Biochemist: The target is a Vibrio toxin of the type II toxin-antitoxin RelE/ParE family, or possibly one domain of it: MGAEIVYTNTFVNNIDERIHHLSQWNESTDAIIERLDSLIARFEGVVSEHAFSCQLCNELSQLGIYTVRQYTYDDFRILYEVDEDTNTVYALLLLGTKQNIQKALVDYCLLNR

The starting design is a 73-residue minibinder: SDYVPAKVVPLVIAFNQLVKRAKVDPEEAKRRFAKRLRKRLKKGKMSKELFDKLMEAVEKGDPEAIQEILENA

This is the structural model for those sequences.
């Protein structure tokens, strides 16, 4: 039985931020959305059956946080956690692979984003 | 309400783009939104019931109805 996957409101806001950022470069909005659709479909395909197969988030593990994993595809990173008791994957943040994770985490912790 | 179900995320993306595009070209915004919903329905990635509700709200030009539908999906 595959894991349930849910997304934080911050993750959804990160999608809009990524579309805005990438659209400044010469990629059409439609193409960016297709990339994001592919990312989400692949992420869900992997973590629904193999929630622990992805590596820990390196930056957070260096801070002693071992509950956050990352999925990387097509220059995106999805940070997620697994609740084993409910068999639920919580997709927390969407970042670009070169995006500063410390800033993104501060914004997430303030909960006003 | 604190989390968005996986099946709803692509629809929220589409809705946010509808709102943004409608400030410039409302009819094009509606066409693009509808095209994206039809594609998802054809691929079996959304229910007919949800599709029909969203299309009715689009035809009425009622973005608040769309938002409410997505929040309750």
């Amino acid at each position: 039985m595959g894991a349930e996957i849910v997304y934080t409101n911050t993750f959804v806001n990160n999608i809009d931020e990524r579309i805005h950022h990438l659209s400044q470069w010469n990629e059409s909005t439609d193409a960016i959305i297709e990339r994001l659709d592919s990312l989400i479909a692949r992420f869900e395909g992997v973590v629904s059956e193999h929630a622990f197969s992805c590596q820990l988030c390196n930056e957070l593990s260096q801070l002693g946080i071992y509950t956050v994993r990352q999925y990387t595809y097509d220059d995106f990173r999805i940070l997620y956690e697994v609740d084993e008791d409910t068999n639920t994957v919580y997709a927390l943040l969407l970042l670009g692979t070169k995006q500063n994770i410390q800033k993104a985490l501060v914004d997430y912790c303030l909960l006003n984003r | 309400s604190d989390y968005v179900p996986a099946k709803v995320v692509p629809l929220v993306i589409a809705f946010n783009q509808l709102v943004k595009r409608a400030k410039v070209d409302p009819e094009e915004a509606k066409r693009r939104f509808a095209k994206r919903l039809r594609k998802r329905l054809k691929k079996g990635k959304m229910s007919k019931e949800l599709f029909d509700k969203l299309m009715e709200a689009v035809e009425k030009g009622d973005p608040e109805a769309i938002q409410e539908i997505l929040e309750n999906a």

Where do they meet?

Structural biologist: The binder's N-terminal loop runs along the target's strand at I5 to Y7. Its first two helices face a helical surface carrying hydrophobic V12, I15 and I33 and acidic D16, D30, E34 and D37. All structures and binding effects here are computed, and only experiments could confirm them.

Biochemist: The first design pairs Y3F with I13R. Loop residue Y3 lies against the target's V6, Y7, T8 and Y90, while I13, in helix 1, meets its I15 and I33. What happens?

Structural biologist: The modelled interaction gets much weaker, and the binder cannot be placed reliably. A charge among isoleucines is a plausible cause, but the lost tyrosine hydroxyl could also matter.

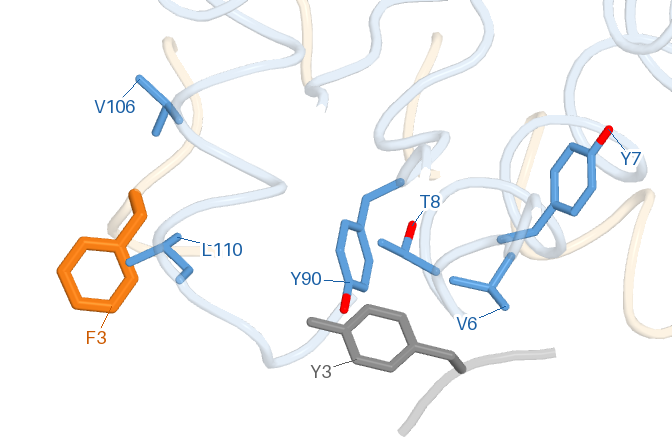
Y3F laid onto the earlier pose near V6, Y7, T8 and Y90, with the old side chain gray, the new one orange and target residues blue. Each close-up shows one of several predicted models, with close polar atoms joined by dashes; a bond that most other predictions lack is treated as absent in the text.

Biochemist: What about D2Y with V9K? The backbone of loop residue D2 hydrogen-bonds to the target's N9, and V9, in helix 1, touches its Y7.

Structural biologist: The modelled interaction weakens sharply, leaving the pose uncertain. Lysine may be costly to bury at a hydrophobic contact, though either replacement could be responsible.

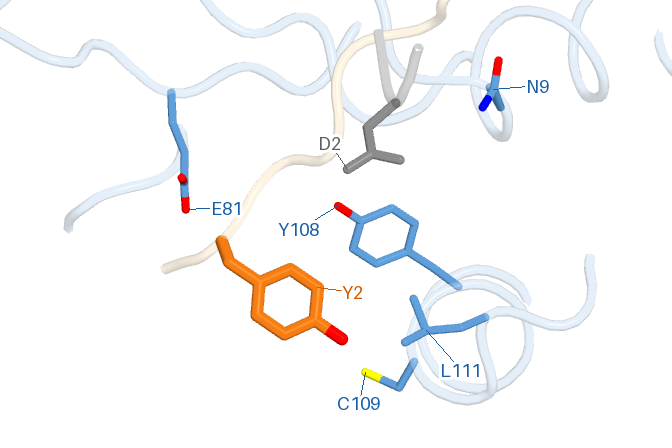
D2Y laid onto the earlier pose, with target residues including N9, Y108 and C109.

Biochemist: And D2N with V4M? Loop residue V4 has a backbone hydrogen bond to the target's Y7 and rests against its V12.

Structural biologist: That gives a weaker modelled interaction, with no dependable pose. Valine favors an extended backbone, so it may support the strand pairing better than methionine, but D2N's share is unknown.

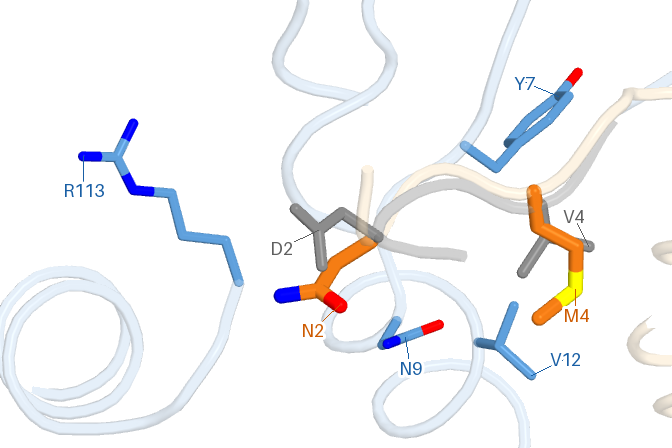
V4M and D2N with the target's Y7, N9 and V12.

Biochemist: Suppose D2N comes with I13R, changing the residues that meet the target's N9 and its I15 and I33?

Structural biologist: The modelled interaction is far weaker and the placement unclear. Both designs containing I13R lose heavily, which suggests arginine suits that hydrophobic patch poorly, although neither isolates it.

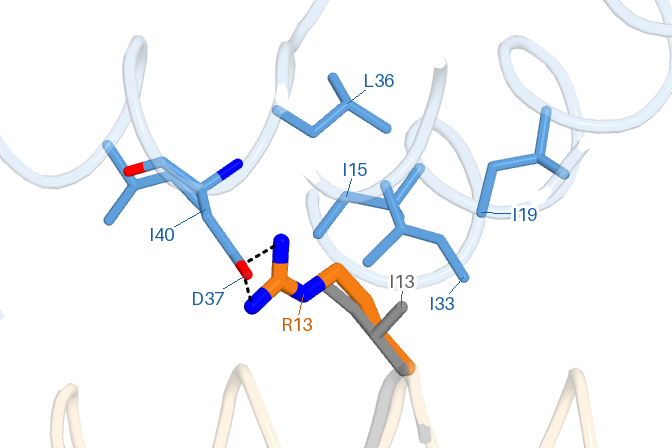
I13R with target residues including I15, I19, I33 and L36.

Biochemist: In helix 2, R32 forms a salt bridge with the target's D30. What does R32K do?

Structural biologist: The modelled interaction stays about the same. Lysine keeps the bridge, so either positive side chain seems to serve. The starting design remains the running best.

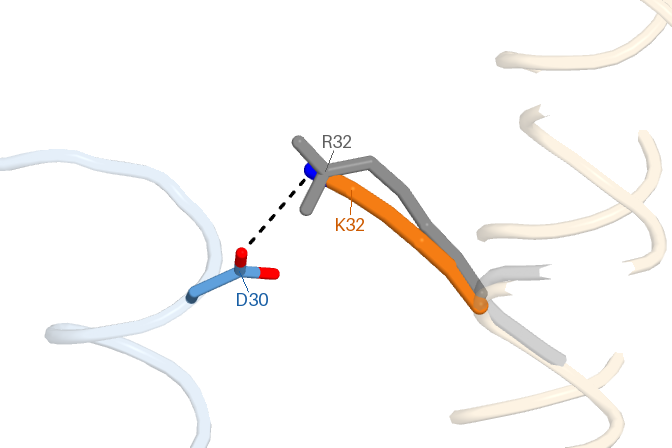
R32K with the target's D30.

Biochemist: K42, also in helix 2, has no lasting contact with the target. How does K42E fare?

Structural biologist: It leaves the modelled interaction essentially unchanged and is not kept. Glutamate makes no steady contact either, which probably explains why the charge reversal is tolerated.

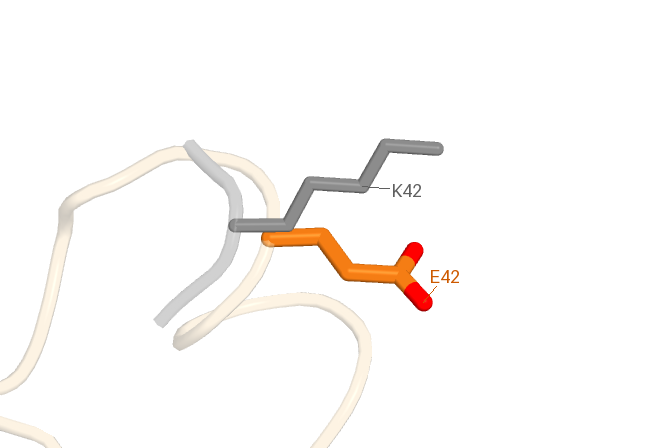
K42E, with no target residue close enough to draw.

Biochemist: R36, in the same helix, forms a salt bridge with the target's D37. What comes of R36F?

Structural biologist: The modelled interaction gets weaker, and the pose becomes unreliable. Phenylalanine cannot pair with a carboxylate, a likely drawback on this acidic stretch.

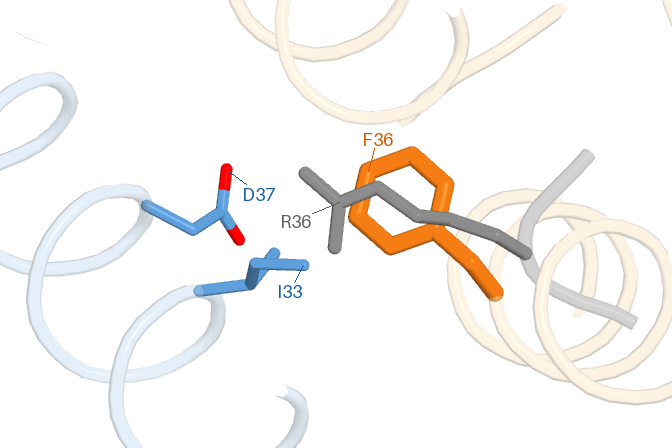
R36F with the target's I33 and D37.

Biochemist: And D2F alone, at the backbone contact with the target's N9?

Structural biologist: It weakens the modelled interaction, with no trustworthy placement. A backbone bond doesn't explain a side-chain preference. Aspartate may help shape the loop, which would fit the losses in every design that replaces it.

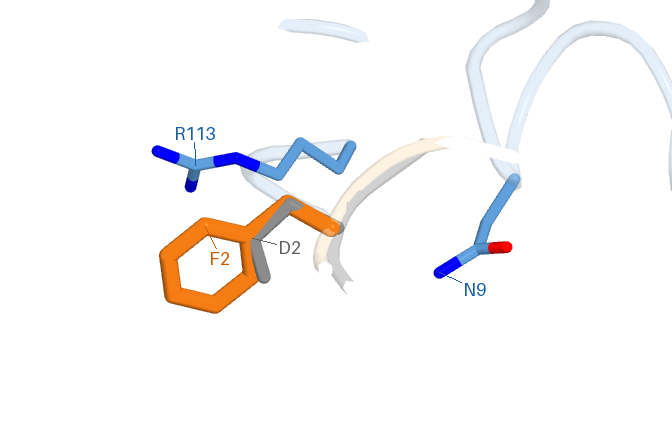
D2F with the target's N9 and R113.

Biochemist: Take V4L with R36K. V4 meets the target's Y7 and V12, and R36 pairs with its D37.

Structural biologist: The result is a weaker modelled interaction and an uncertain pose. Leucine loses valine's branching next to the backbone, and lysine has less reach than arginine. Either could matter, and the starting design is still the running best.

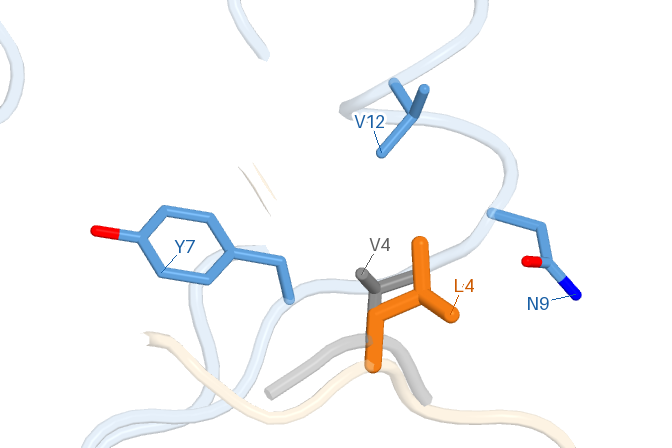
V4L with the target's Y7, N9 and V12.

Biochemist: Q67, in helix 4, makes no steady contact with the target. What about Q67K?

Structural biologist: The modelled interaction gets stronger, and this becomes the running best. The lysine has no persistent partner either, so the contacts don't explain the gain.

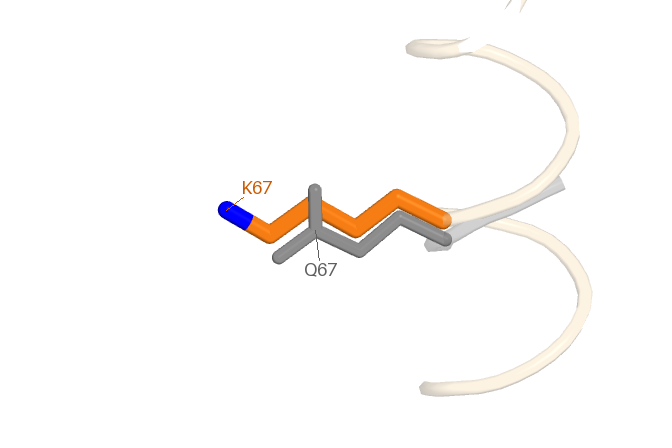
Q67K, with no target residue close enough to draw.

Biochemist: P10, in helix 1, has no consistent target contact. What does P10M do to the running best?

Structural biologist: It makes the modelled interaction much stronger and is carried forward. Methionine settles against the target's L36 and D37. The binder's A6 recovers the backbone hydrogen bond and packing with the target's I5 seen at the start, while R36 trades its bridge to the target's D37 for contact with I33. The long, flexible side chain probably fills space that proline left empty, and removing proline may also steady the helix.

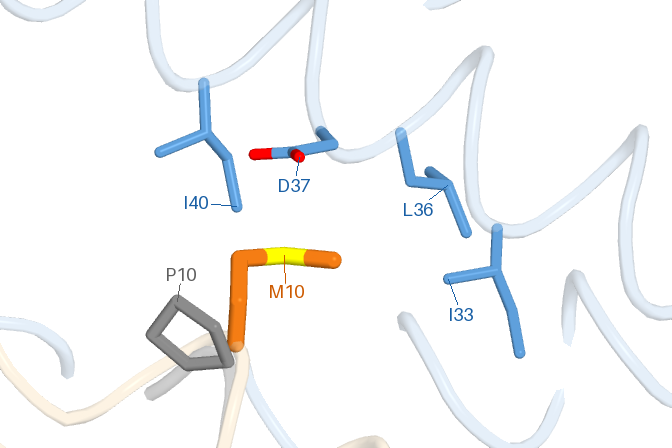
P10M with the target's I33, L36, D37 and I40.

Biochemist: Then V9L with R21E, both in helix 1? In the running best, V9 touches the target's Y7 and R21 only grazes its T29.

Structural biologist: The modelled interaction strengthens, so both join the running best. Leucine reaches the target's I15 and I40 as well as Y7, though the binder's M10 loses contact with the target's L36. E21 still just brushes T29. Fuller hydrophobic packing is the likelier explanation, but neither replacement is tried alone.

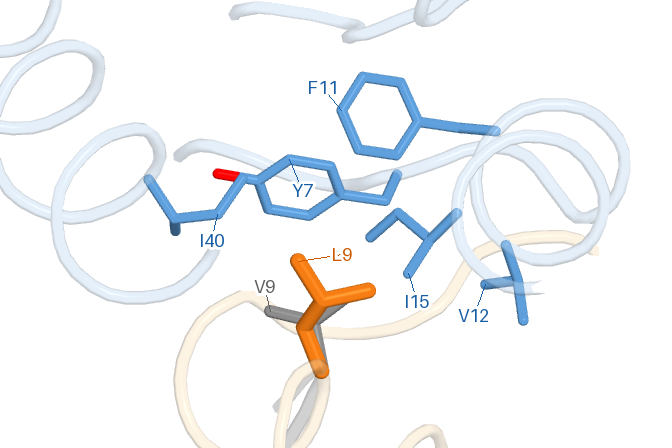
V9L with target residues including Y7, I15 and I40.

Biochemist: K43, in helix 2, now has salt bridges to the target's E34 and D37. What happens with K43H?

Structural biologist: There is little change in the modelled interaction, and K43 stays. Histidine holds no steady contact, so those bridges appear dispensable, perhaps because other basic residues lie nearby.

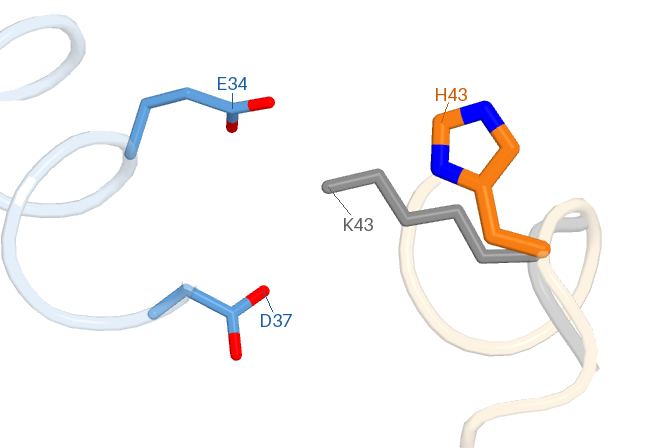
K43H with the target's E34 and D37.

Biochemist: How about E68R, in helix 4, where glutamate has no regular target partner?

Structural biologist: The modelled interaction holds about level, so it is not adopted. Arginine finds no partner either. Added positive charge on this helix is apparently no general advantage.

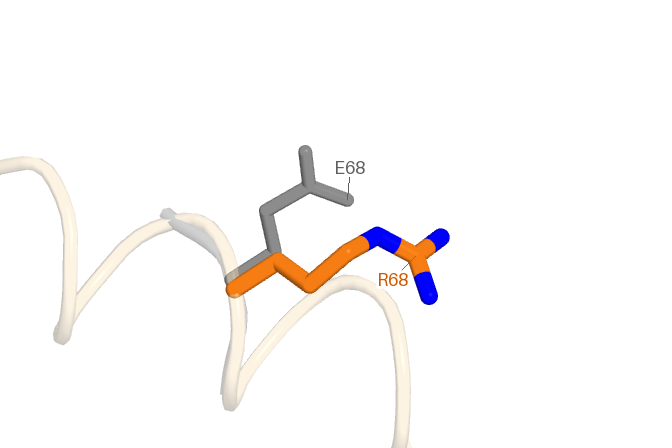
E68R, with no target residue close enough to draw.

Biochemist: The binder's P5, in the N-terminal loop, makes only glancing contact with the target's I5 and V6. What does P5I do?

Structural biologist: The modelled interaction becomes far weaker, without a reliable pose. Such light contacts don't account for that. Proline's ring may hold the backbone in shape between the binder's V4 and A6, which both hydrogen-bond to the target strand.

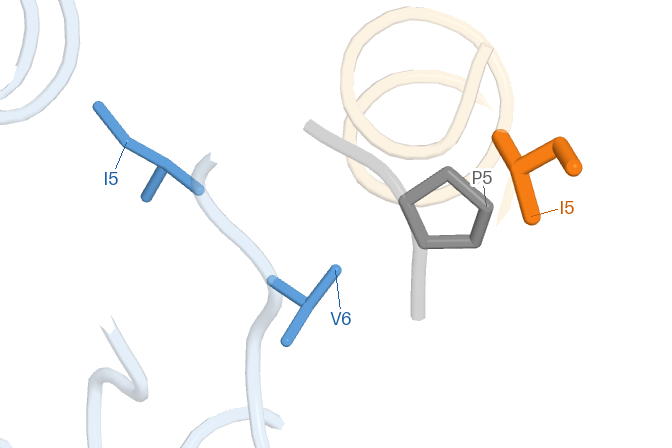
P5I laid onto the earlier pose, with the target's I5 and V6.

Biochemist: And L9Y with K45L? L9 sits against the target's Y7, I15 and I40, and loop residue K45 forms a salt bridge with its D37.

Structural biologist: Together they greatly weaken the modelled interaction, and the pose is in doubt. Tyrosine may be too bulky for that pocket, and leucine cannot make the bridge. Their effects can't be separated.

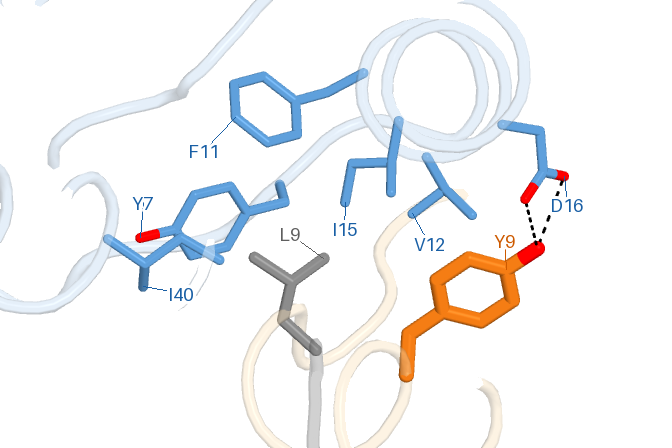
L9Y with target residues including Y7, F11, I15 and I40.

Biochemist: Which design comes out best overall?

Structural biologist: The one carrying V9L, P10M, R21E and Q67K. Its modelled interaction is much stronger than the starting design's, and its interface is predicted with confidence.

Its sequence is: SDYVPAKVLMLVIAFNQLVKEAKVDPEEAKRRFAKRLRKRLKKGKMSKELFDKLMEAVEKGDPEAIKEILENA

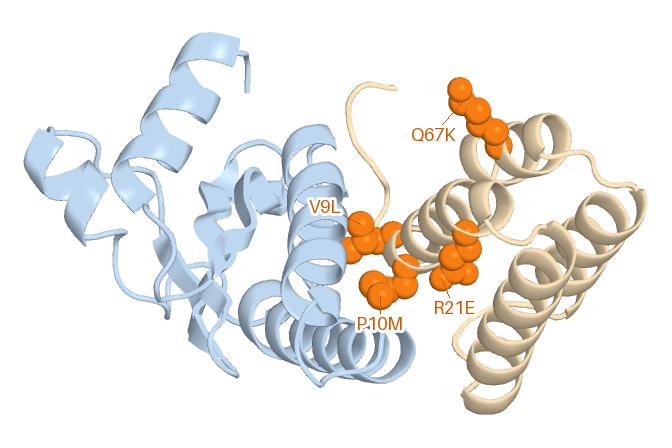
The final complex, with the target pale blue, the binder pale orange and the side chains that differ from the start as orange spheres.

Biochemist: So what does this target want from a binder?

Structural biologist: The predictions favor keeping D2, Y3, V4 and P5 in the loop, with V4 and A6 bonding through their backbones to the target's Y7 and I5. In helix 1 they favor aliphatic side chains at 9 and 13, leucine and isoleucine, against the target's patch around I15, and methionine over proline at 10. Alongside these, the binder's N16 and K20 hydrogen-bond to the target's D16 and H20.

Facing the target's D30, E34 and D37, the favored design has basic residues at 32, 36, 39, 40, 43 and 45. Lysine serves as well as arginine at 32, and 43 tolerates histidine. Lysine at 67 is favored for reasons the contacts leave open.

The predictions argue against phenylalanine at 2 or 36 and isoleucine at 5. On the less certain evidence of paired replacements, they also discourage a charge at 9 or 13, tyrosine at 9 and a longer side chain at 4.